# Nanobody substitutions against a Methylobacteriaceae DNA-binding protein

The target was a DNA-binding protein from Methylobacteriaceae, possibly a single domain of it.

Target sequence: MSANPQVHSPAQAPAVSSHAAVFDRIRNGLNVRVSDLAPVIGITEQGLYRAIREKRVEAISIGRAVFVPARVAAPLVGMRADAIAA

Starting nanobody, numbered sequentially along the chain: QVQLVESGGGLVQAGGSLRLSCAASGSIPSNNRMGWYRQAPGKQRELVAAITISGITIYADSVKGRFTISRDNAKNTVYLQMNSLKPGDTAVYYCNLFYYDSGRSYSYWGQGTQVTVSS

All structures here were modelled, and every verdict on binding is a prediction drawn from those models, not a measurement.

## 1. Arg33Val

Arg33Val, in the nanobody's CDR1, left predicted affinity about the same as that of the starting design. The arginine had hydrogen-bonded to the backbone of target Ile41 and Leu76. Valine, which is short and nonpolar, could not make these bonds and instead packed against Leu76 in a shifted pose. That hydrophobic contact may have made up for the lost polar ones. With no advantage to the substitution, Arg33 stayed.

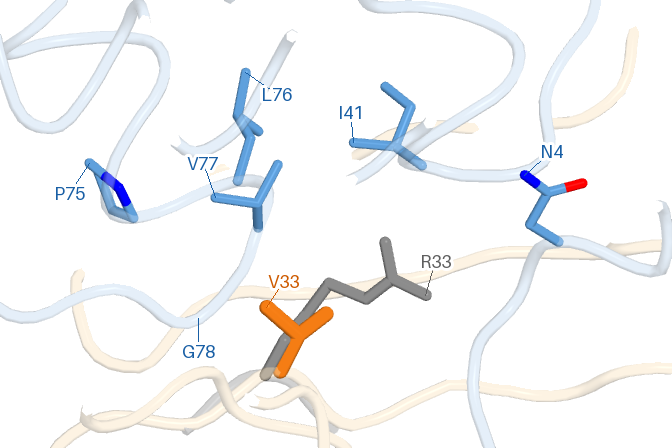
Arg33Val near target Ile41, Pro75 and Leu76, with the old side chain in gray, the new one in orange and the target's residues in blue. The close-ups each come from a single predicted structure, whose polar contacts are dashed; the discussion ignores those that don't recur across predictions.

## 2. Tyr59His

With Tyr59His in CDR2, predicted affinity was lower than for the starting design. The tyrosine had only grazed target Gly47 and Arg56, yet the histidine variant could not be placed on the target with confidence. Such light contacts do not explain the result, although the larger ring may have helped support its own loop. Tyr59 was retained.

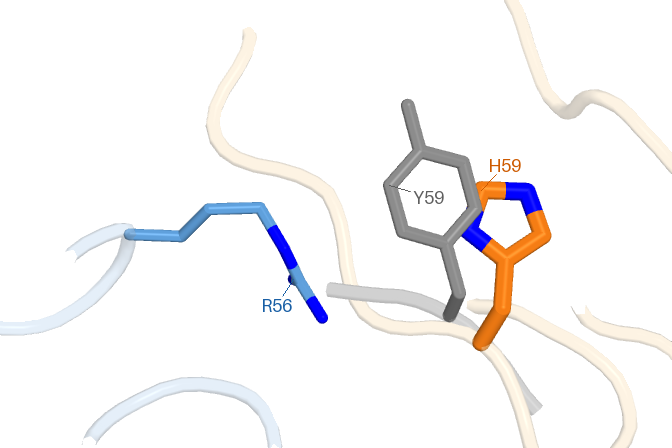
Tyr59His beside target Arg56.

## 3. Tyr100Ile

The CDR3 substitution Tyr100Ile was predicted to bind more weakly than the starting design. The tyrosine had rested against target Phe23 and Met79, while its backbone hydrogen-bonded to that of Gly78. With isoleucine, no reliable pose emerged. Isoleucine is hydrophobic too, but it is shorter and branches next to the backbone, so it may have fitted this site poorly. It was not kept.

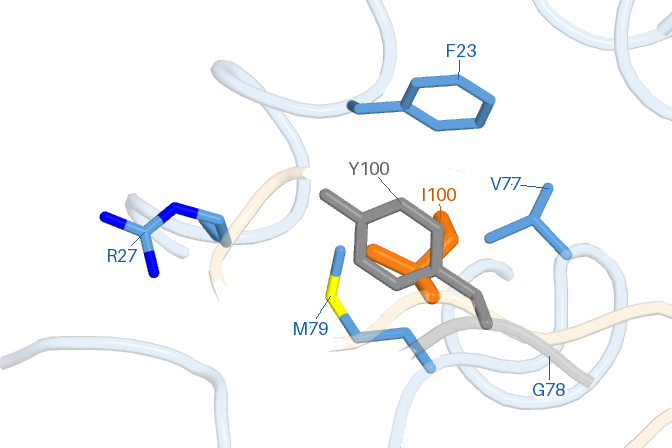
Tyr100Ile near target Phe23, Gly78 and Met79.

## 4. Tyr100Arg

Tyr100Arg increased predicted affinity over the starting design. The arginine preserved the packing on target Phe23 and Met79 and the backbone hydrogen bond with Gly78. Nearby, binder Phe98 gained a contact with Gly78.

Arginine can pack against nonpolar groups with its long, flexible stem while its charged tip stays in water, which may have let CDR3 settle more comfortably. The contacts at position 100 were unchanged, however, so they do not establish the cause. This became the best design so far.

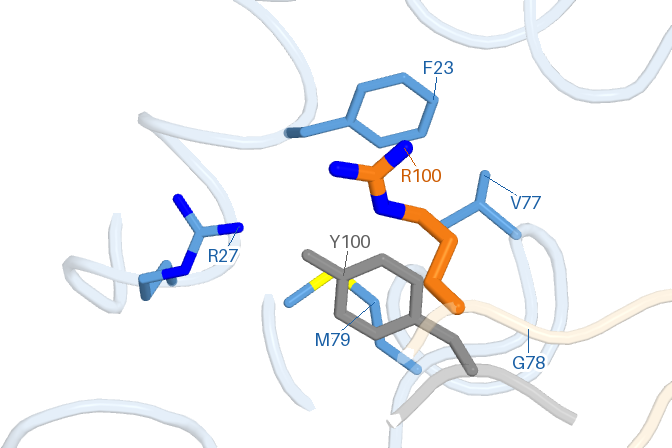
Tyr100Arg among target Phe23, Arg27, Gly78 and Met79.

## 5. Phe98Tyr

Adding Phe98Tyr in CDR3 gave higher predicted affinity than Tyr100Arg alone. The phenylalanine had packed on target Val77 and Gly78. Tyrosine, the same ring with a hydroxyl added, kept that packing and formed a hydrogen bond to the backbone of Val77.

The pose also shifted, and Asp61 in the nanobody's framework gained hydrogen bonds to target Thr44 and the backbone of Gly47. The benefit could therefore have come from the overall repositioning as much as from the local bond. Phe98Tyr/Tyr100Arg was carried forward as the best design so far.

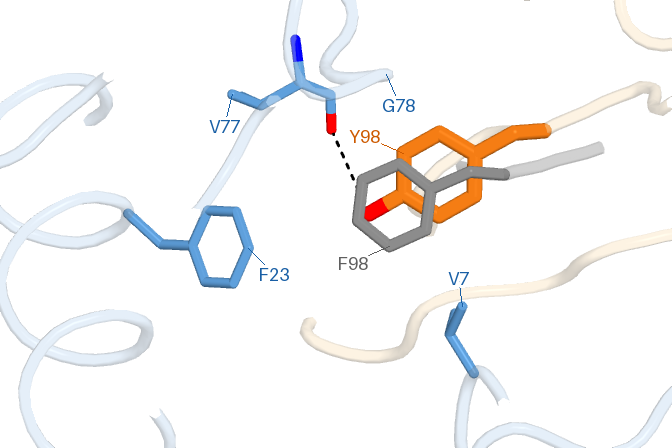
Phe98Tyr next to target Phe23, Val77 and Gly78.

## 6. Thr52Gln

Predicted affinity fell sharply when Thr52Gln was introduced into CDR2 of the best design so far. The compact threonine had packed against target Pro75 and Leu76, and the glutamine variant yielded no trustworthy pose. Glutamine is longer and ends in a polar amide, so it probably lacked both room and hydrogen-bonding partners against these nonpolar side chains. Thr52 remained.

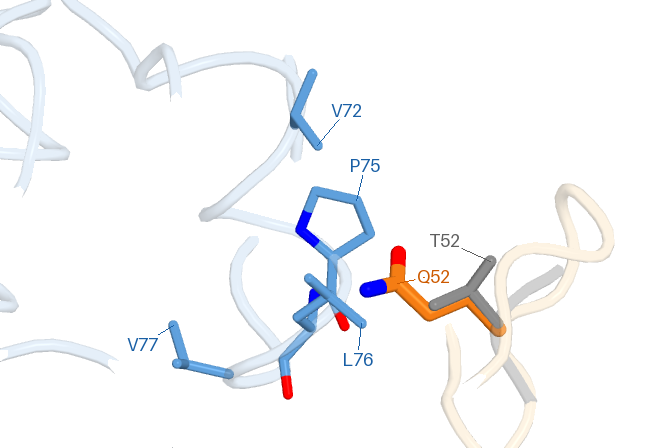
Thr52Gln near target Pro75 and Leu76, with the variant laid onto the earlier design's pose.

## 7. Arg100Phe

Arg100Phe was predicted to bind much more weakly than the best design so far. The arginine had been packing on target Phe23, Gly78 and Met79. Phenylalanine still met Phe23 and Met79 and kept the backbone hydrogen bond with Gly78, but no longer packed on that glycine. The pose moved, and binder Tyr98 lost its hydrogen bond to the backbone of target Val77.

An aromatic ring would seem a natural partner for phenylalanine and methionine, but its rigid shape may have seated the loop less well than arginine did. Arg100 was retained.

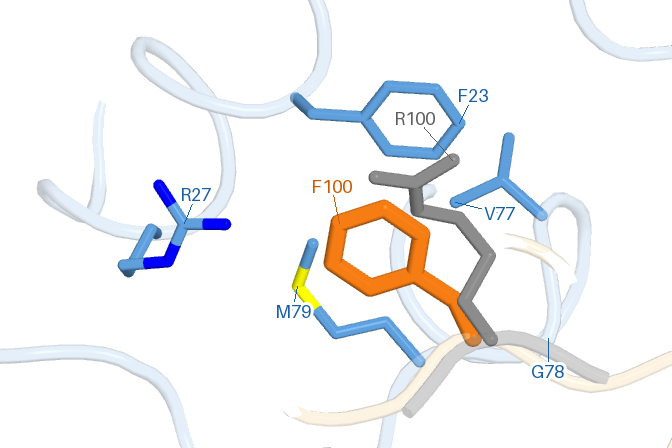
Arg100Phe alongside target Phe23, Val77, Gly78 and Met79.

## 8. Ser105His

Ser105His, further along CDR3, caused a large decrease in predicted affinity relative to the best design so far. Neither serine nor histidine made steady contact with the target. Even so, the pose shifted and the hydrogen bond from binder Tyr98 to the backbone of target Val77 disappeared. The effect was presumably indirect, perhaps because the bulkier side chain changed the shape of the loop. The serine stayed.

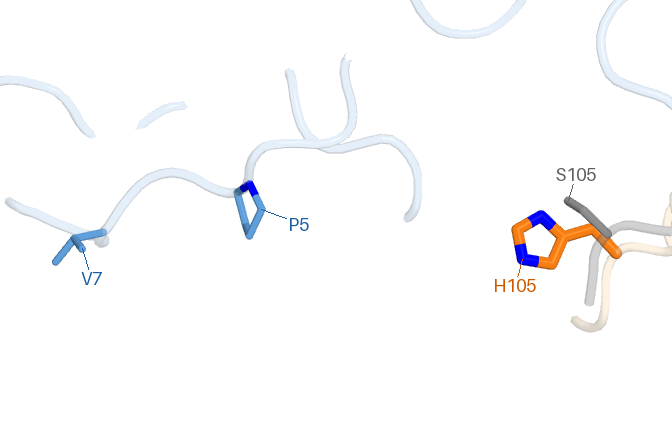
Ser105His with target Pro5 and Val7.

## 9. Ile58Trp

For Ile58Trp in CDR2, predicted affinity was far lower than for the best design so far. The isoleucine had packed against target Ile41 and Ile43, a close match of aliphatic side chains. The tryptophan variant had no dependable placement on the target. Its broad, rigid indole was probably too large for the space, even though it preserved the hydrophobic character. Ile58 was kept.

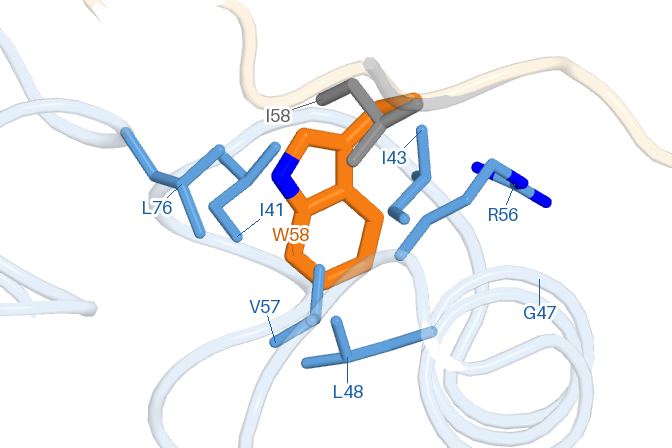
Ile58Trp near target Ile41, Ile43 and Leu76, with the variant laid onto the earlier design's pose.

## 10. Arg33Asp

Arg33Asp lowered predicted affinity steeply from that of the best design so far. The arginine had donated hydrogen bonds to the backbone of target Ile41 and Leu76, whereas the aspartate variant gave no convincing pose.

Losing those bonds was unlikely to be the whole explanation, since valine had been tolerated in design 1. More plausibly, aspartate brought a negative charge toward backbone carbonyl oxygens without offering valine's nonpolar packing in return. The substitution was discarded.

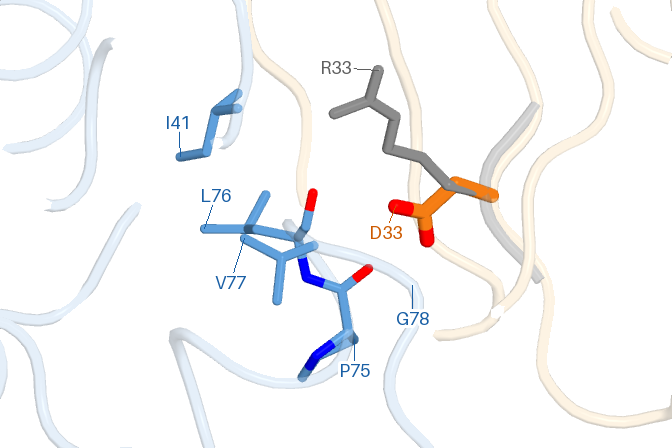
Arg33Asp near target Ile41 and Leu76, with the variant laid onto the earlier design's pose.

## 11. Arg104Ser

With Arg104Ser in CDR3, predicted affinity was essentially level with the best design so far. Neither side chain held a lasting contact with the target, which was consistent with the charge being dispensable here. The pose shifted and binder Thr57 picked up a hydrogen bond to target Arg56, but this brought no net benefit. Arg104 was left in place.

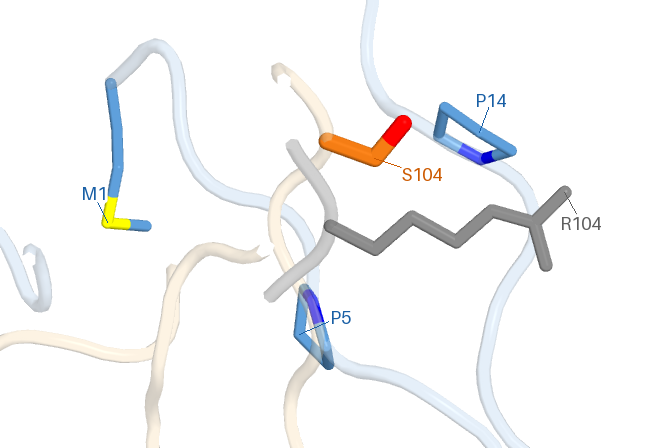
Arg104Ser with target Met1, Pro5 and Pro14.

## 12. Asn31Trp

Asn31Trp in CDR1 was predicted to bind more tightly than the best design so far. The asparagine had hydrogen-bonded to the backbone of target Met79 and packed on Arg80. Tryptophan gave up the hydrogen bond and packed against both residues. Its wide ring suits methionine and the long side chain of arginine, and the added packing probably outweighed the lost bond.

Elsewhere, binder Lys64 came close to target Arg50, a pairing of like charges that did not cancel the gain. Asn31Trp/Phe98Tyr/Tyr100Arg became the best design so far.

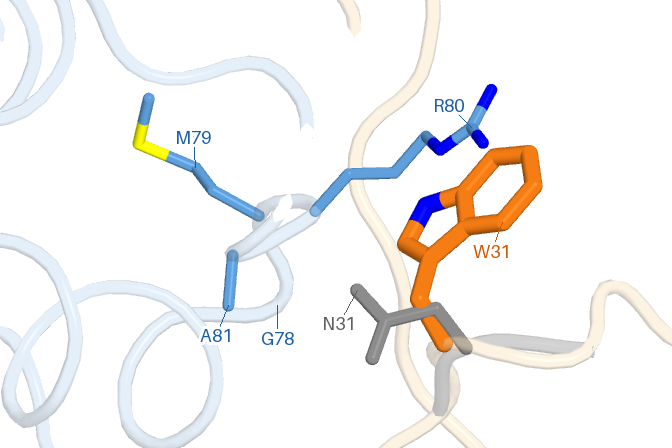
Asn31Trp against target Met79 and Arg80.

## 13. Tyr98Ile

Tyr98Ile made little difference to predicted affinity compared with the best design so far. In that design, the tyrosine packed on target Val77 and Gly78, although its earlier hydrogen bond to Val77 was no longer evident. Isoleucine only brushed these residues, the pose shifted, and binder Asp61 lost its hydrogen bond to target Thr44.

These losses do not explain the neutral outcome, but it suggested that the ring was not essential once Trp31 was present. Tyr98 was nevertheless retained, as isoleucine offered no gain.

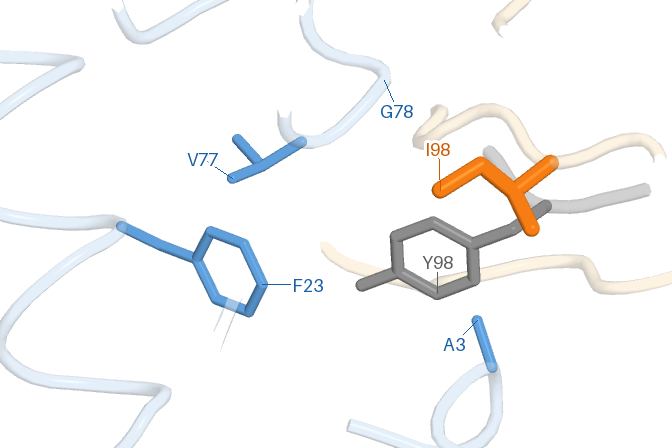
Tyr98Ile beside target Val77 and Gly78.

## 14. Arg100Gly

Predicted affinity was much lower with Arg100Gly than in the best design so far. Glycine removed the side chain that had packed on target Phe23, Gly78 and Met79, and the complex could not be modelled with confidence. In principle, glycine could still form the backbone hydrogen bond with Gly78, but the missing packing and a more flexible loop probably left that bond unsupported. The arginine stayed.

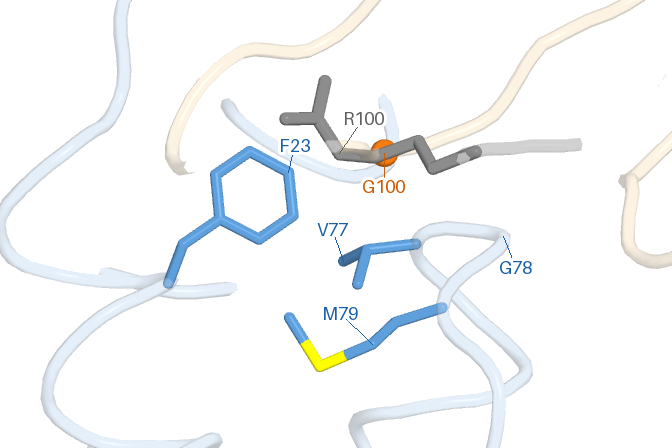
Arg100Gly near target Phe23, Gly78 and Met79.

## 15. Ile56Leu

Ile56Leu, in CDR2, decreased predicted affinity relative to the best design so far. The isoleucine had made only glancing contact with target Arg56, Val57 and Leu76, while leucine packed properly on Val57 and Leu76. Binder Tyr98 also gained a contact with target Met1, but binder Asp61 lost its hydrogen bond to target Thr44.

Closer local packing thus did not make a better interface. The lost bond alone was an unconvincing cause, because design 13 had lost it without penalty. Ile56 was kept.

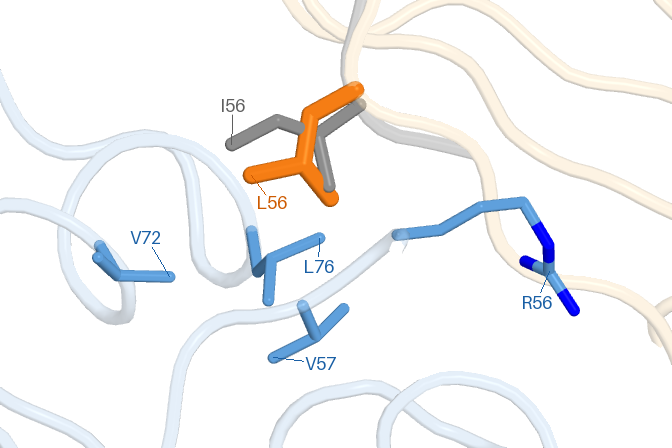
Ile56Leu next to target Arg56, Val57 and Leu76.

## 16. Tyr99Phe

Predicted affinity held roughly steady when Tyr99Phe was made in CDR3 of the best design so far. Both rings only skimmed target Gly78, so the hydroxyl apparently contributed little. Binder Tyr98 gained a contact with target Met1, and binder Lys64 no longer brought its charge close to target Arg50. Neither change translated into an advantage, and Tyr99 remained.

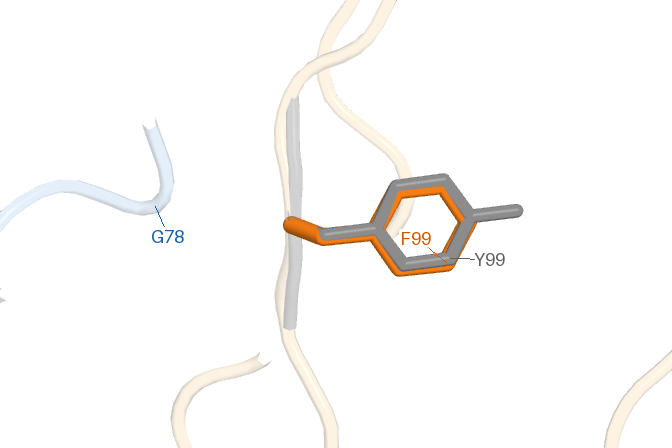
Tyr99Phe beside target Gly78.

## 17. Arg100Ile

The Arg100Ile variant was predicted to bind far more weakly than the best design so far. Like arginine, isoleucine packed on target Phe23, Gly78 and Met79 and kept the backbone hydrogen bond with Gly78. The like-charge approach between binder Lys64 and target Arg50 even disappeared.

The contacts therefore did not account for the drop. It did agree with design 3, where isoleucine also fared poorly, and suggested that arginine's length, flexibility or charge mattered in a way that nonpolar bulk could not replace. Arg100 was retained.

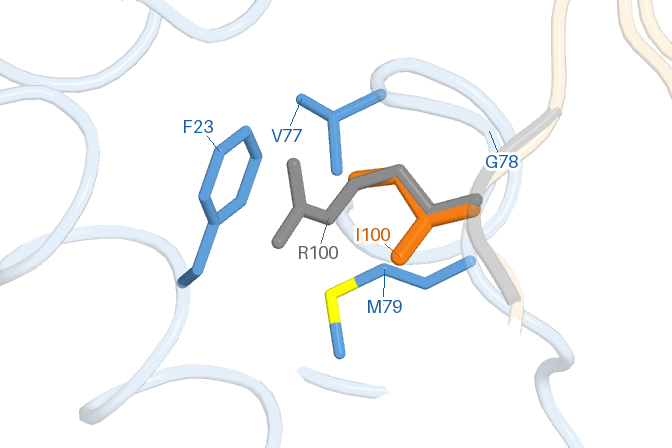
Arg100Ile among target Phe23, Gly78 and Met79.

## The resulting nanobody

The best design overall was design 12, Asn31Trp/Phe98Tyr/Tyr100Arg. Its predicted affinity was far higher than that of the starting nanobody, and its interface was modelled with confidence.

Final sequence: QVQLVESGGGLVQAGGSLRLSCAASGSIPSWNRMGWYRQAPGKQRELVAAITISGITIYADSVKGRFTISRDNAKNTVYLQMNSLKPGDTAVYYCNLYYRDSGRSYSYWGQGTQVTVSS

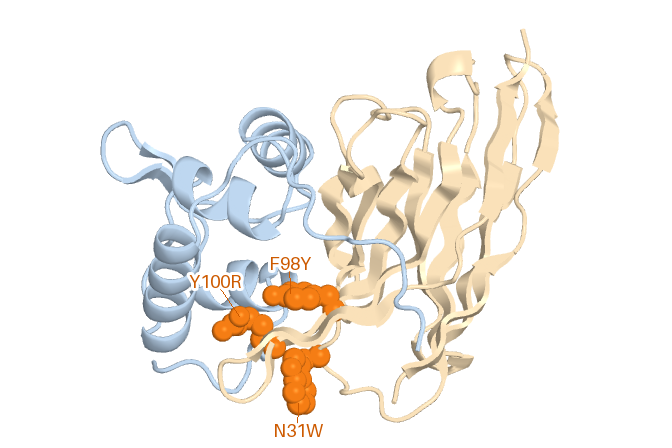
The whole final complex, with the target in pale blue, the binder in pale orange and the side chains that differ from the start as orange spheres.

## What the target wants from a binder

Along the target's stretch from Val77 to Arg80, the predictions favored a broad ring at binder position 31, where tryptophan covered Met79 and Arg80. At position 100 they favored arginine, packed on target Phe23, Gly78 and Met79 and anchored by a backbone hydrogen bond to Gly78. Tyrosine improved on phenylalanine at position 98, although isoleucine later served about as well.

Around target Ile41, Ile43, Pro75 and Leu76, the predictions favored keeping the binder's compact Thr52 and aliphatic Ile58. Position 33 accepted either arginine, which bonded to the target backbone, or valine, which packed. The final interface also drew on binder Leu47 against target Gly42 and Ile43, and on binder Thr57 and Tyr59 against target Arg56. Binder Asp61 hydrogen-bonded to target Thr44 and Gly47 and formed a salt bridge with Arg50. Positions 47, 57 and 61 were never varied, so their preferences remained untested.

The predictions argued against aspartate at binder position 33, glutamine at 52, tryptophan at 58, and glycine, isoleucine or phenylalanine at 100. They also favored leaving Ile56, Tyr59 and Ser105 in place, since replacing each lowered predicted affinity even though it had been touching the target lightly or not at all.